Interviewer: What is the target, and where does the binder sit?

Designer: It is a histidine phosphatase family protein from Thermoplasmata. Our 75-residue minibinder covers a site of helices and loops, with aromatic and charged side chains. All structures and outcomes here are computed rather than measured.

Interviewer: The target sequence is: MSKNPAVLPVDEWPRKVVRHTITFVRHGQKNGPGFSADLTEKGRRDAYLAGERIRYPLDLVMASPSPRAISTAMAIREGNGSHAKLVIEEQLAEPGLGMYTDFSDAMRAFFLCIRSIIDENRAETIVAATHNYVVEYVAEVFRCRNAEPGLLEGITVNLEDFFQVCESL

The starting binder, our first baseline, is: VDLEEARDRFIERLWRRFEKFKKESDSGGESPESREEMVDLIPYVIDLYERFGKKNKLIQKLYAFIKAKVPPEYF

A model of the two together, with the target as the first chain:
């Protein structure tokens, strides 16, 4: 039973970001406002150091199309030392993009999209670099409490639990 | 999983985040990070309102709150 299931600081990554998990993480420090803002030097270094703390090789990194999320995913991969494929996914910037009937349908589409990418890549250890509101979006589905992620904080979900949620949609 | 319940909790969480920002701003204590966060979140909330606002009262209330409380330069 996890004492802090919704938000994980990097200190917890060696223990929690393990084989058969997916982690949705907020990007590192950015150099300004707006979608096009990228990481500061500190943000890139912090993401690299966070990646070093992951003991298992990543086999998939995902990112929102925002430059800061892409840079975060790449820096984590570099720090981990893995050769994971990078998948850029628009729904990591805006869940349910293109769905028009109801926001709950948009939430369903987000999870099924992520599940499909995991399946297609046969991925077992995944980090998805994204935004605070997407982390919170995931946290509410998994009933995590008080999940306002700081920079490079996120929620780690066991893949078995993630797939069970997807099957219940 | 009750996605309608999760949806409502998510929208309420966004509401609480804007309330926190407003309190910080009123006290003169908002950080540069808080301002940057608002610049990122407001376009997302506007998009939610445009796409789902007609059918979702919580999104309507959230949008009304940010229009009333958040300075215009963030729009």
């Amino acid at each position: 039973m996890s004492k802090n299931p919704a938000v994980l600081p990097v200190d917890e990554w060696p223990r929690k970001v393990v084989r058969h998990t997916i982690t949705f993480v907020r990007h590192g420090q950015k150099n300004g406002p707006g979608f096009s803002a990228d990481l500061t030097e500190k943000g890139r270094r912090d993401a690299y150091l966070a990646g070093e703390r992951i003991r298992y090789p990543l086999d998939l990194v995902m990112a929102s199309p925002s430059p800061r999320a892409i840079s975060t995913a790449m820096a984590i991969r570099e720090g981990n030392g893995s050769h994971a494929k990078l998948v850029i996914e628009e729904q990591l910037a805006e869940p349910g993009l293109g769905m028009y009937t109801d926001f709950s349908d948009a939430m369903r589409a987000f999870f099924l999209c992520i599940r499909s990418i995991i399946d297609e890549n046969r991925a077992e250890t995944i980090v998805a670099a994204t935004h605070n509101y997407v982390v919170e979006y995931v946290a509410e589905v998994f009933r995590c409490r008080n999940a306002e992620p700081g920079l490079l904080e996120g929620i780690t979900v066991n893949l078995e639990d993630f797939f069970q949620v997807c099957e219940s949609l | 999983v009750d996605l309608e319940e999760a949806r409502d909790r998510f929208i309420e969480r966004l509401w609480r985040r804007f309330e926190k920002f407003k309190k910080e701003s009123d006290s003169g204590g908002e950080s540069p990070e808080s301002r940057e966060e608002m610049v990122d979140l407001i376009p997302y909330v506007i998009d939610l309102y445009e796409r789902f606002g007609k059918k979702n009262k919580l999104i309507q209330k959230l949008y009304a709150f940010i229009k009333a409380k958040v300075p215009p330069e963030y729009f």

We begin with isoleucine in place of Phe52, which rests against the target's Tyr100, Asp102 and Phe103. Suppose I claim it binds better. Do you agree?

Designer: I disagree; predicted binding is worse. No reliable pose emerges, but a smaller, branched side chain probably covers less surface than the ring.

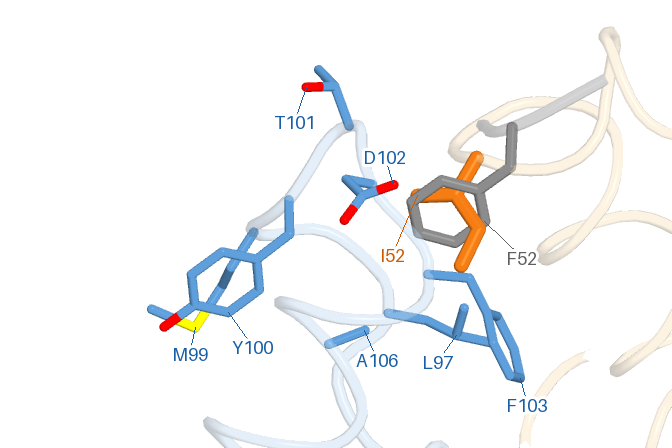
Isoleucine (orange) in place of Phe52 (gray), with target residues including Tyr100, Asp102 and Phe103 in blue. Here and below, any dashes link polar atoms that lie close in one sampled model; the text goes by what most predictions agree on, which may be fewer bonds.

Interviewer: Should we avoid glutamine in place of Arg9, which salt-bridges the target's Glu140 and hydrogen-bonds to its backbone?

Designer: Yes, predicted binding drops sharply. The binder's placement becomes uncertain, plausibly because neutral glutamine cannot keep the salt bridge.

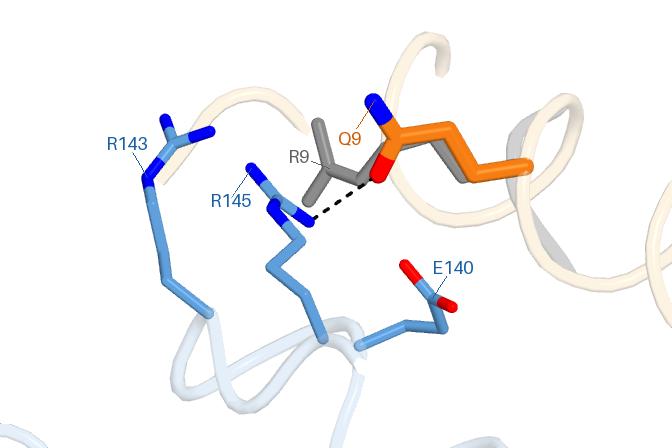
Glutamine in place of Arg9, with target Glu140, Arg143 and Arg145.

Interviewer: Next come glutamate in place of Leu3 and glutamine in place of Tyr44. The leucine touches target Ser104, Arg108 and Leu169; the tyrosine, target Glu94, Pro95 and Tyr133. An upgrade?

Designer: No, a large predicted downgrade, without a dependable pose. Both trade packing surface for polar groups, but neither can be blamed alone.

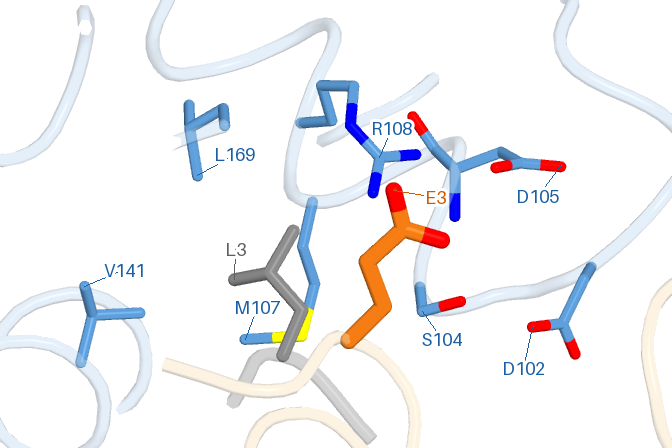
Glutamate in place of Leu3, overlaid on the earlier pose, with target Ser104, Arg108 and Leu169.

Interviewer: Take valine in place of Phe52, the ring beside target Tyr100, Asp102 and Phe103. I claim it beats the baseline.

Designer: I disagree; modelled binding is weaker. Valine touches target Thr101 and Phe103, while binder Arg7 loses its salt bridge to target Asp102. Like isoleucine, it seems a poor stand-in for a broad ring.

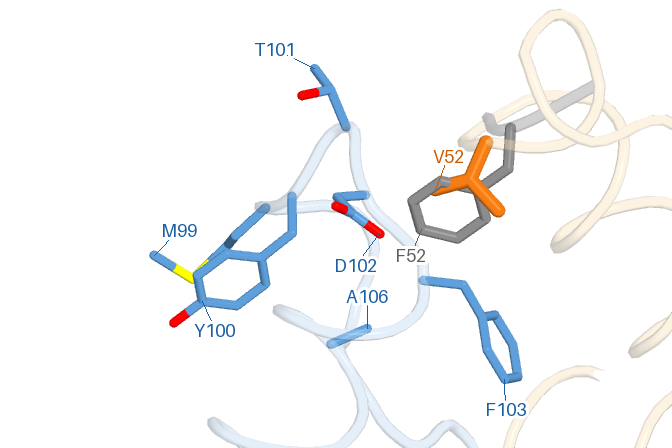
Valine in place of Phe52, with target Thr101, Asp102 and Phe103.

Interviewer: Binder Arg13 touches target Glu136, salt-bridges Glu140 and hydrogen-bonds to the Ala147 backbone. Should leucine in its place be avoided?

Designer: Yes, expected binding drops. The pose is unresolved, though leucine presumably suits this acidic patch poorly, offering neither charge nor side-chain hydrogen bonds.

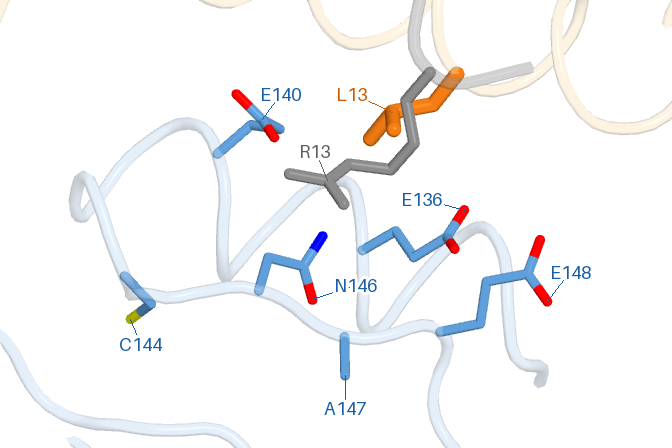
Leucine in place of Arg13, with target Glu136, Glu140 and Ala147.

Interviewer: Is lysine in place of Ala6, which sits against target Val141, an upgrade?

Designer: No, a predicted downgrade. Lysine keeps that contact and bonds to the target's Glu140 backbone, but approaches positive Arg143. Binder Arg9 loses its own bond to that backbone, and binder Glu5 its bridge to Arg143. Crowding and repulsion may outweigh the gain.

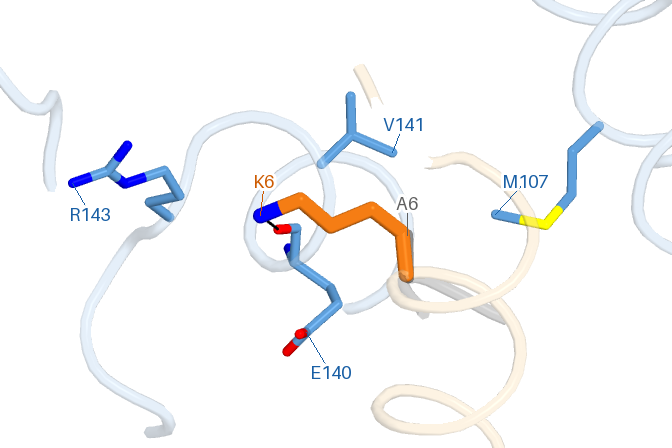
Lysine in place of Ala6, with target Glu140, Val141 and Arg143.

Interviewer: Binder Asp40 salt-bridges target Lys30 and Arg68 and bonds to the Gly34 backbone. Would you agree that serine in its place binds better?

Designer: I disagree; the prediction is about equal, so the baseline stays. Serine hydrogen-bonds to target Asn132, perhaps offsetting the lost bridges.

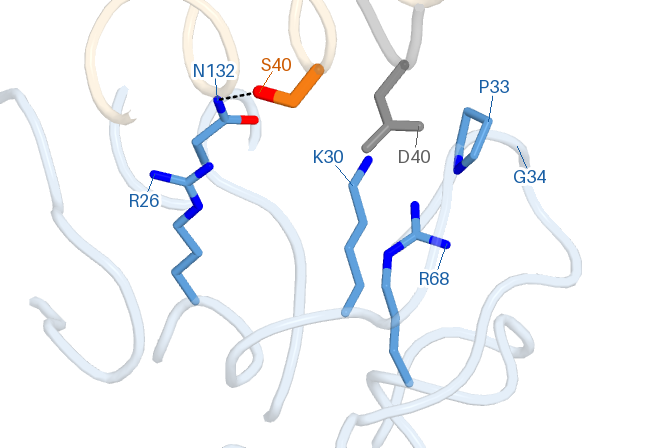
Serine in place of Asp40, with target Lys30, Arg68 and Asn132.

Interviewer: This round puts isoleucine in place of Val1, which touches target Val165, and histidine in place of Leu3, against target Ser104, Arg108 and Leu169. A pair to avoid?

Designer: Yes, predicted binding falls steeply, leaving no trustworthy pose. Both rounds replacing Leu3 suggest it needs to stay hydrophobic, although neither isolates it.

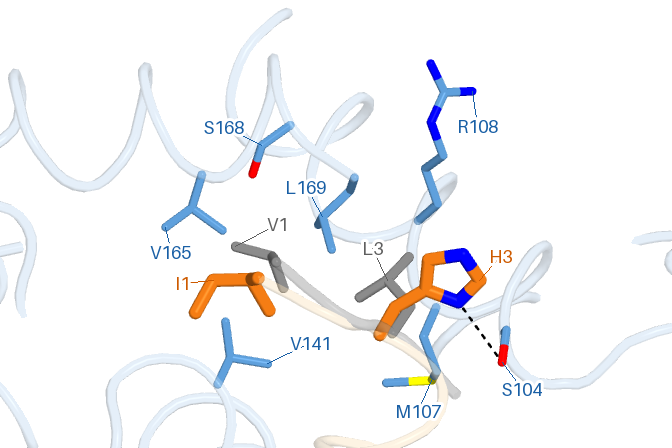
Isoleucine and histidine in place of Val1 and Leu3, with target Arg108, Val165 and Leu169.

Interviewer: Is alanine in place of Arg17, which salt-bridges target Glu136, an upgrade?

Designer: No, a large computed downgrade. The binder cannot be placed reliably, which suggests that this charge pair is an important anchor.

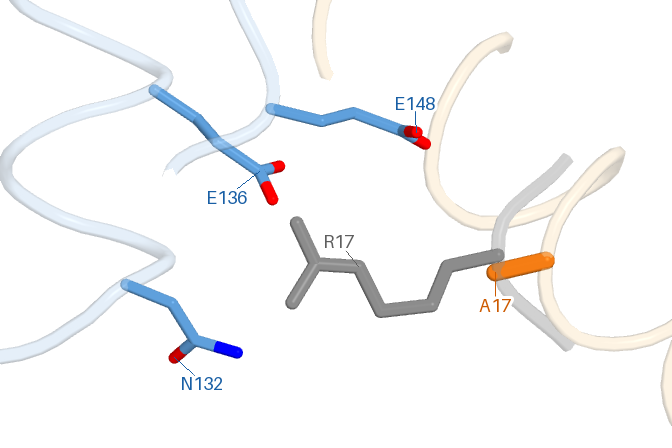
Alanine in place of Arg17, with target Asn132, Glu136 and Glu148.

Interviewer: Binder Arg7 salt-bridges target Asp102 and lies against Phe103 and Met107. My claim is that serine in its place binds better.

Designer: I agree, it is predicted to, and it joins the baseline. Serine touches target Phe103 and Ser104 and hydrogen-bonds to Tyr137, while binder Ile59 now reaches Phe103 too. A small polar residue may let the surfaces fit more closely.

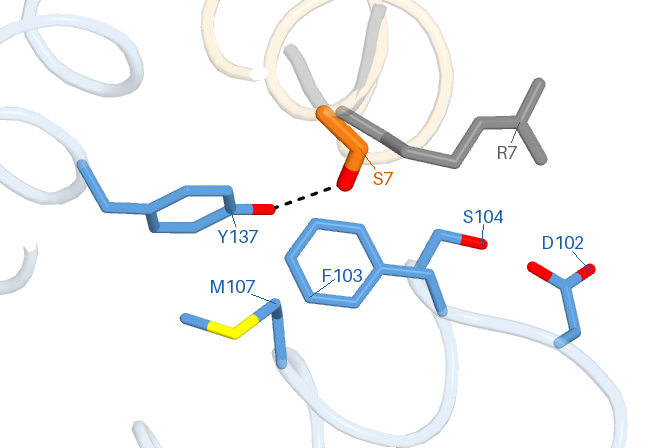
Serine in place of Arg7, with target Phe103, Ser104 and Tyr137.

Interviewer: Should we avoid glutamate in place of Arg9, which still pairs with target Glu140 and now leans on Arg143?

Designer: Yes, modelled binding drops. Glutamate remains against Glu140, probably turning attraction into repulsion.

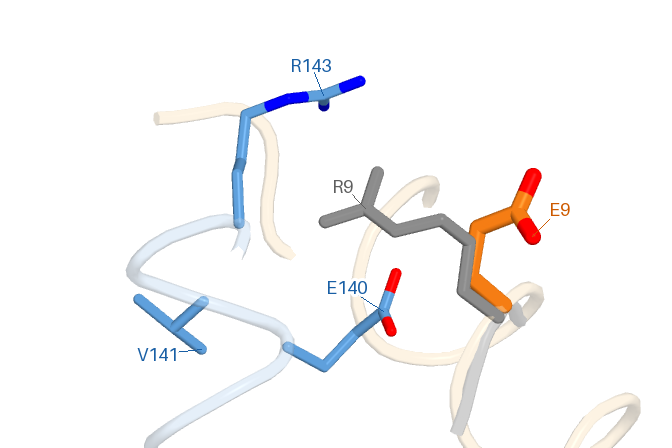
Glutamate in place of Arg9, with target Glu140, Val141 and Arg143.

Interviewer: Consider asparagine in place of Arg9, that partner of target Glu140, plus methionine in place of Ile59, which touches target Phe103. An upgrade?

Designer: No, a predicted downgrade. Asparagine hydrogen-bonds to Glu140 and methionine still meets Phe103. The missing salt bridge fits every Arg9 result, though methionine may contribute.

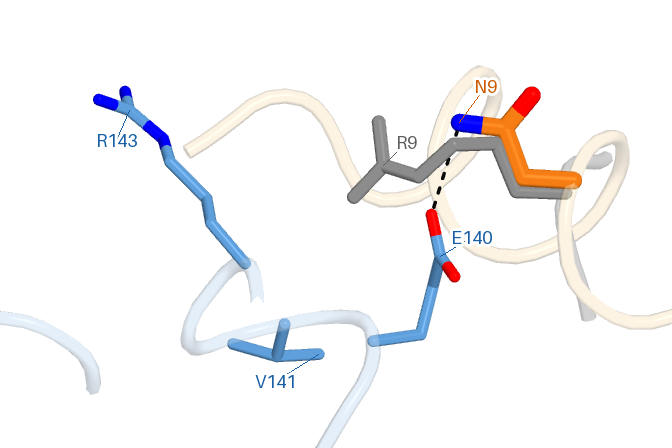
Asparagine in place of Arg9, with target Glu140, Val141 and Arg143.

Interviewer: I claim better binding for phenylalanine in place of Tyr44, currently against target Pro95 and Tyr133. Agree or disagree?

Designer: Agree, predicted binding improves, and we keep it. The ring retains only Tyr133, while binder Arg17 gains a bridge to target Glu148 and binder Phe10 reaches target Glu140. Removing the hydroxyl may spare the cost of burying a polar group and let the binder resettle.

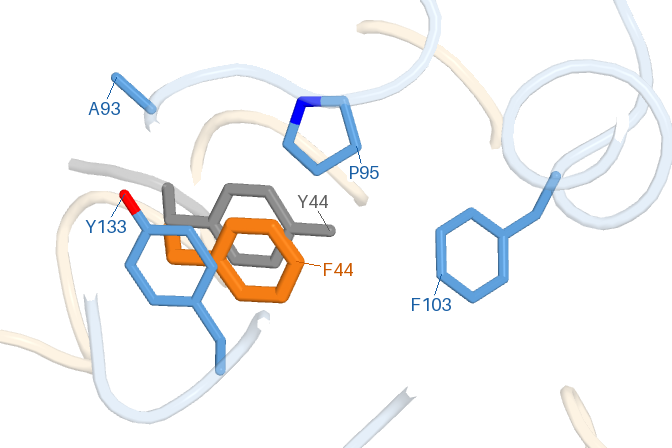
Phenylalanine in place of Tyr44, with target Pro95, Phe103 and Tyr133.

Interviewer: Now take lysine in place of Glu37, which salt-bridges target Arg26 in this baseline, and serine in place of Pro43, which has no consistent target contact. Should they be avoided?

Designer: No, together they boost predicted binding, and both carry forward. Lysine only grazes target Glu148, and Ser43 finds no lasting partner. Binder Asp40 loses its salt bridges, but binder Leu3 and Ser7 gain hydrogen bonds to target Ser104, and binder Arg13 to the target's Arg145 backbone. Removing proline might relax the binder's second helix, but the new residues' own contacts don't explain the gain, and neither earns sole credit.

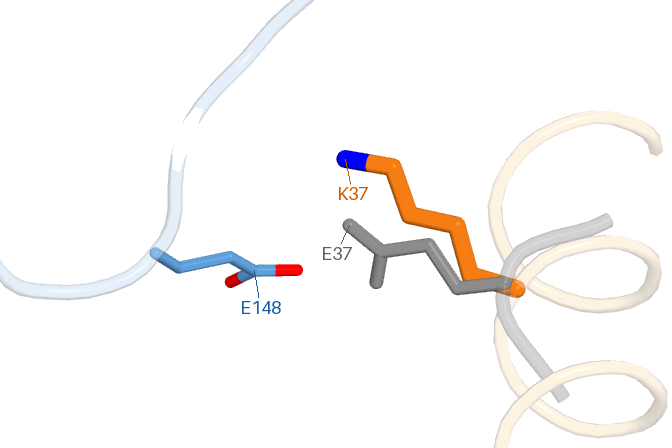
Lysine in place of Glu37, with the old binder overlaid on the new pose and target Glu148 shown.

Interviewer: Is glutamate in place of Arg17, now bridging target Glu136 and Glu148, an upgrade?

Designer: No, a modelled downgrade. It puts an acid beside both glutamates, and the hydrogen bonds to target Ser104 disappear. Binder Lys20 picks up Glu148, apparently too little compensation. As with alanine, losing the positive charge probably matters.

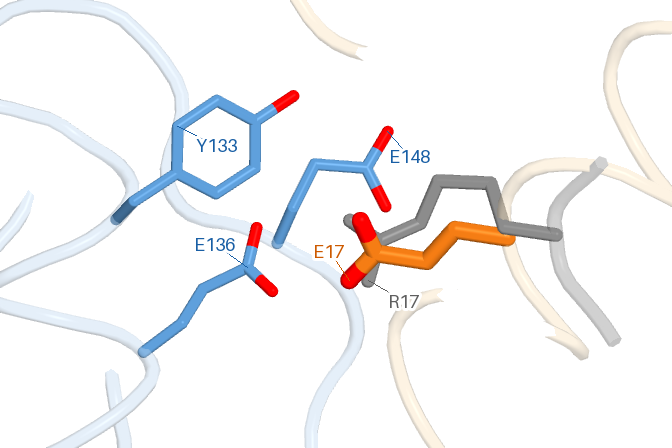
Glutamate in place of Arg17, with target Tyr133, Glu136 and Glu148.

Interviewer: Try arginine in place of Phe10 and tyrosine in place of Phe52. The former ring touches target Phe103, Tyr133, Glu136 and Tyr137; the latter, target Thr101, Asp102, Phe103 and Ala106. I claim the pair binds better.

Designer: I disagree; predicted binding is far worse, with no settled pose. Burying a charge among aromatic rings is a likely cost, but the tyrosine's effect cannot be separated.

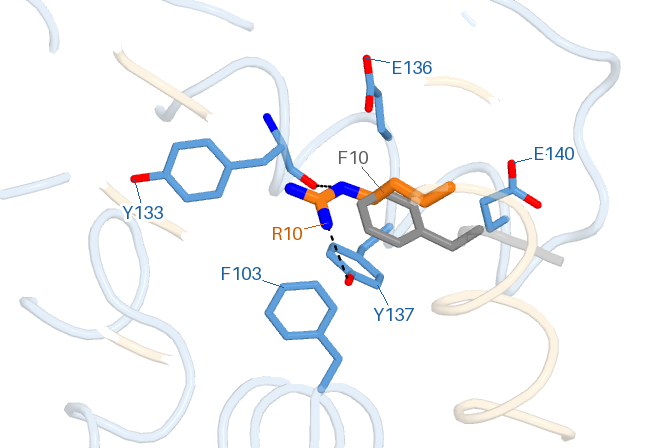
Arginine in place of Phe10, with target Phe103, Tyr133, Glu136 and Tyr137.

Interviewer: Which design comes out best?

Designer: The one carrying Ser7, Lys37, Ser43 and Phe44. It is predicted to bind far better than the start, with a confidently modelled interface. Its sequence is: VDLEEASDRFIERLWRRFEKFKKESDSGGESPESREKMVDLISFVIDLYERFGKKNKLIQKLYAFIKAKVPPEYF

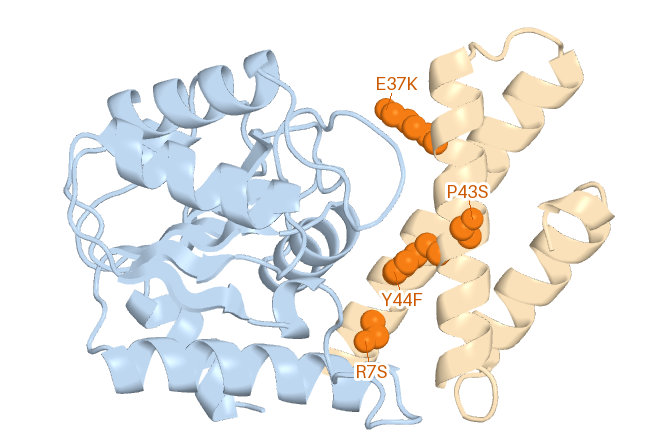
The final complex, with the target pale blue, the binder pale orange and the substituted side chains as orange spheres.

Interviewer: So what does this target want from a binder?

Designer: The predictions favor a hydrophobic center over target Phe103, Tyr133 and Tyr137, supplied by binder Phe10, Phe44 and Phe52, with Leu3 against target Met107 and Leu169. The evidence for Leu3 and Phe10 comes only from paired substitutions. Alongside, binder Arg9, Arg13 and Arg17 provide long, positive side chains for the target's Glu136, Glu140 and Glu148.

They also favor small residues at binder positions 6 and 7, with a hydrogen-bonding serine at 7, and Lys37 together with Ser43. Position 40 tolerates losing its charge. They argue against neutralizing or reversing those arginines, putting lysine at 6, shrinking Phe52 to a branched side chain, and probably bringing charge into the hydrophobic contacts.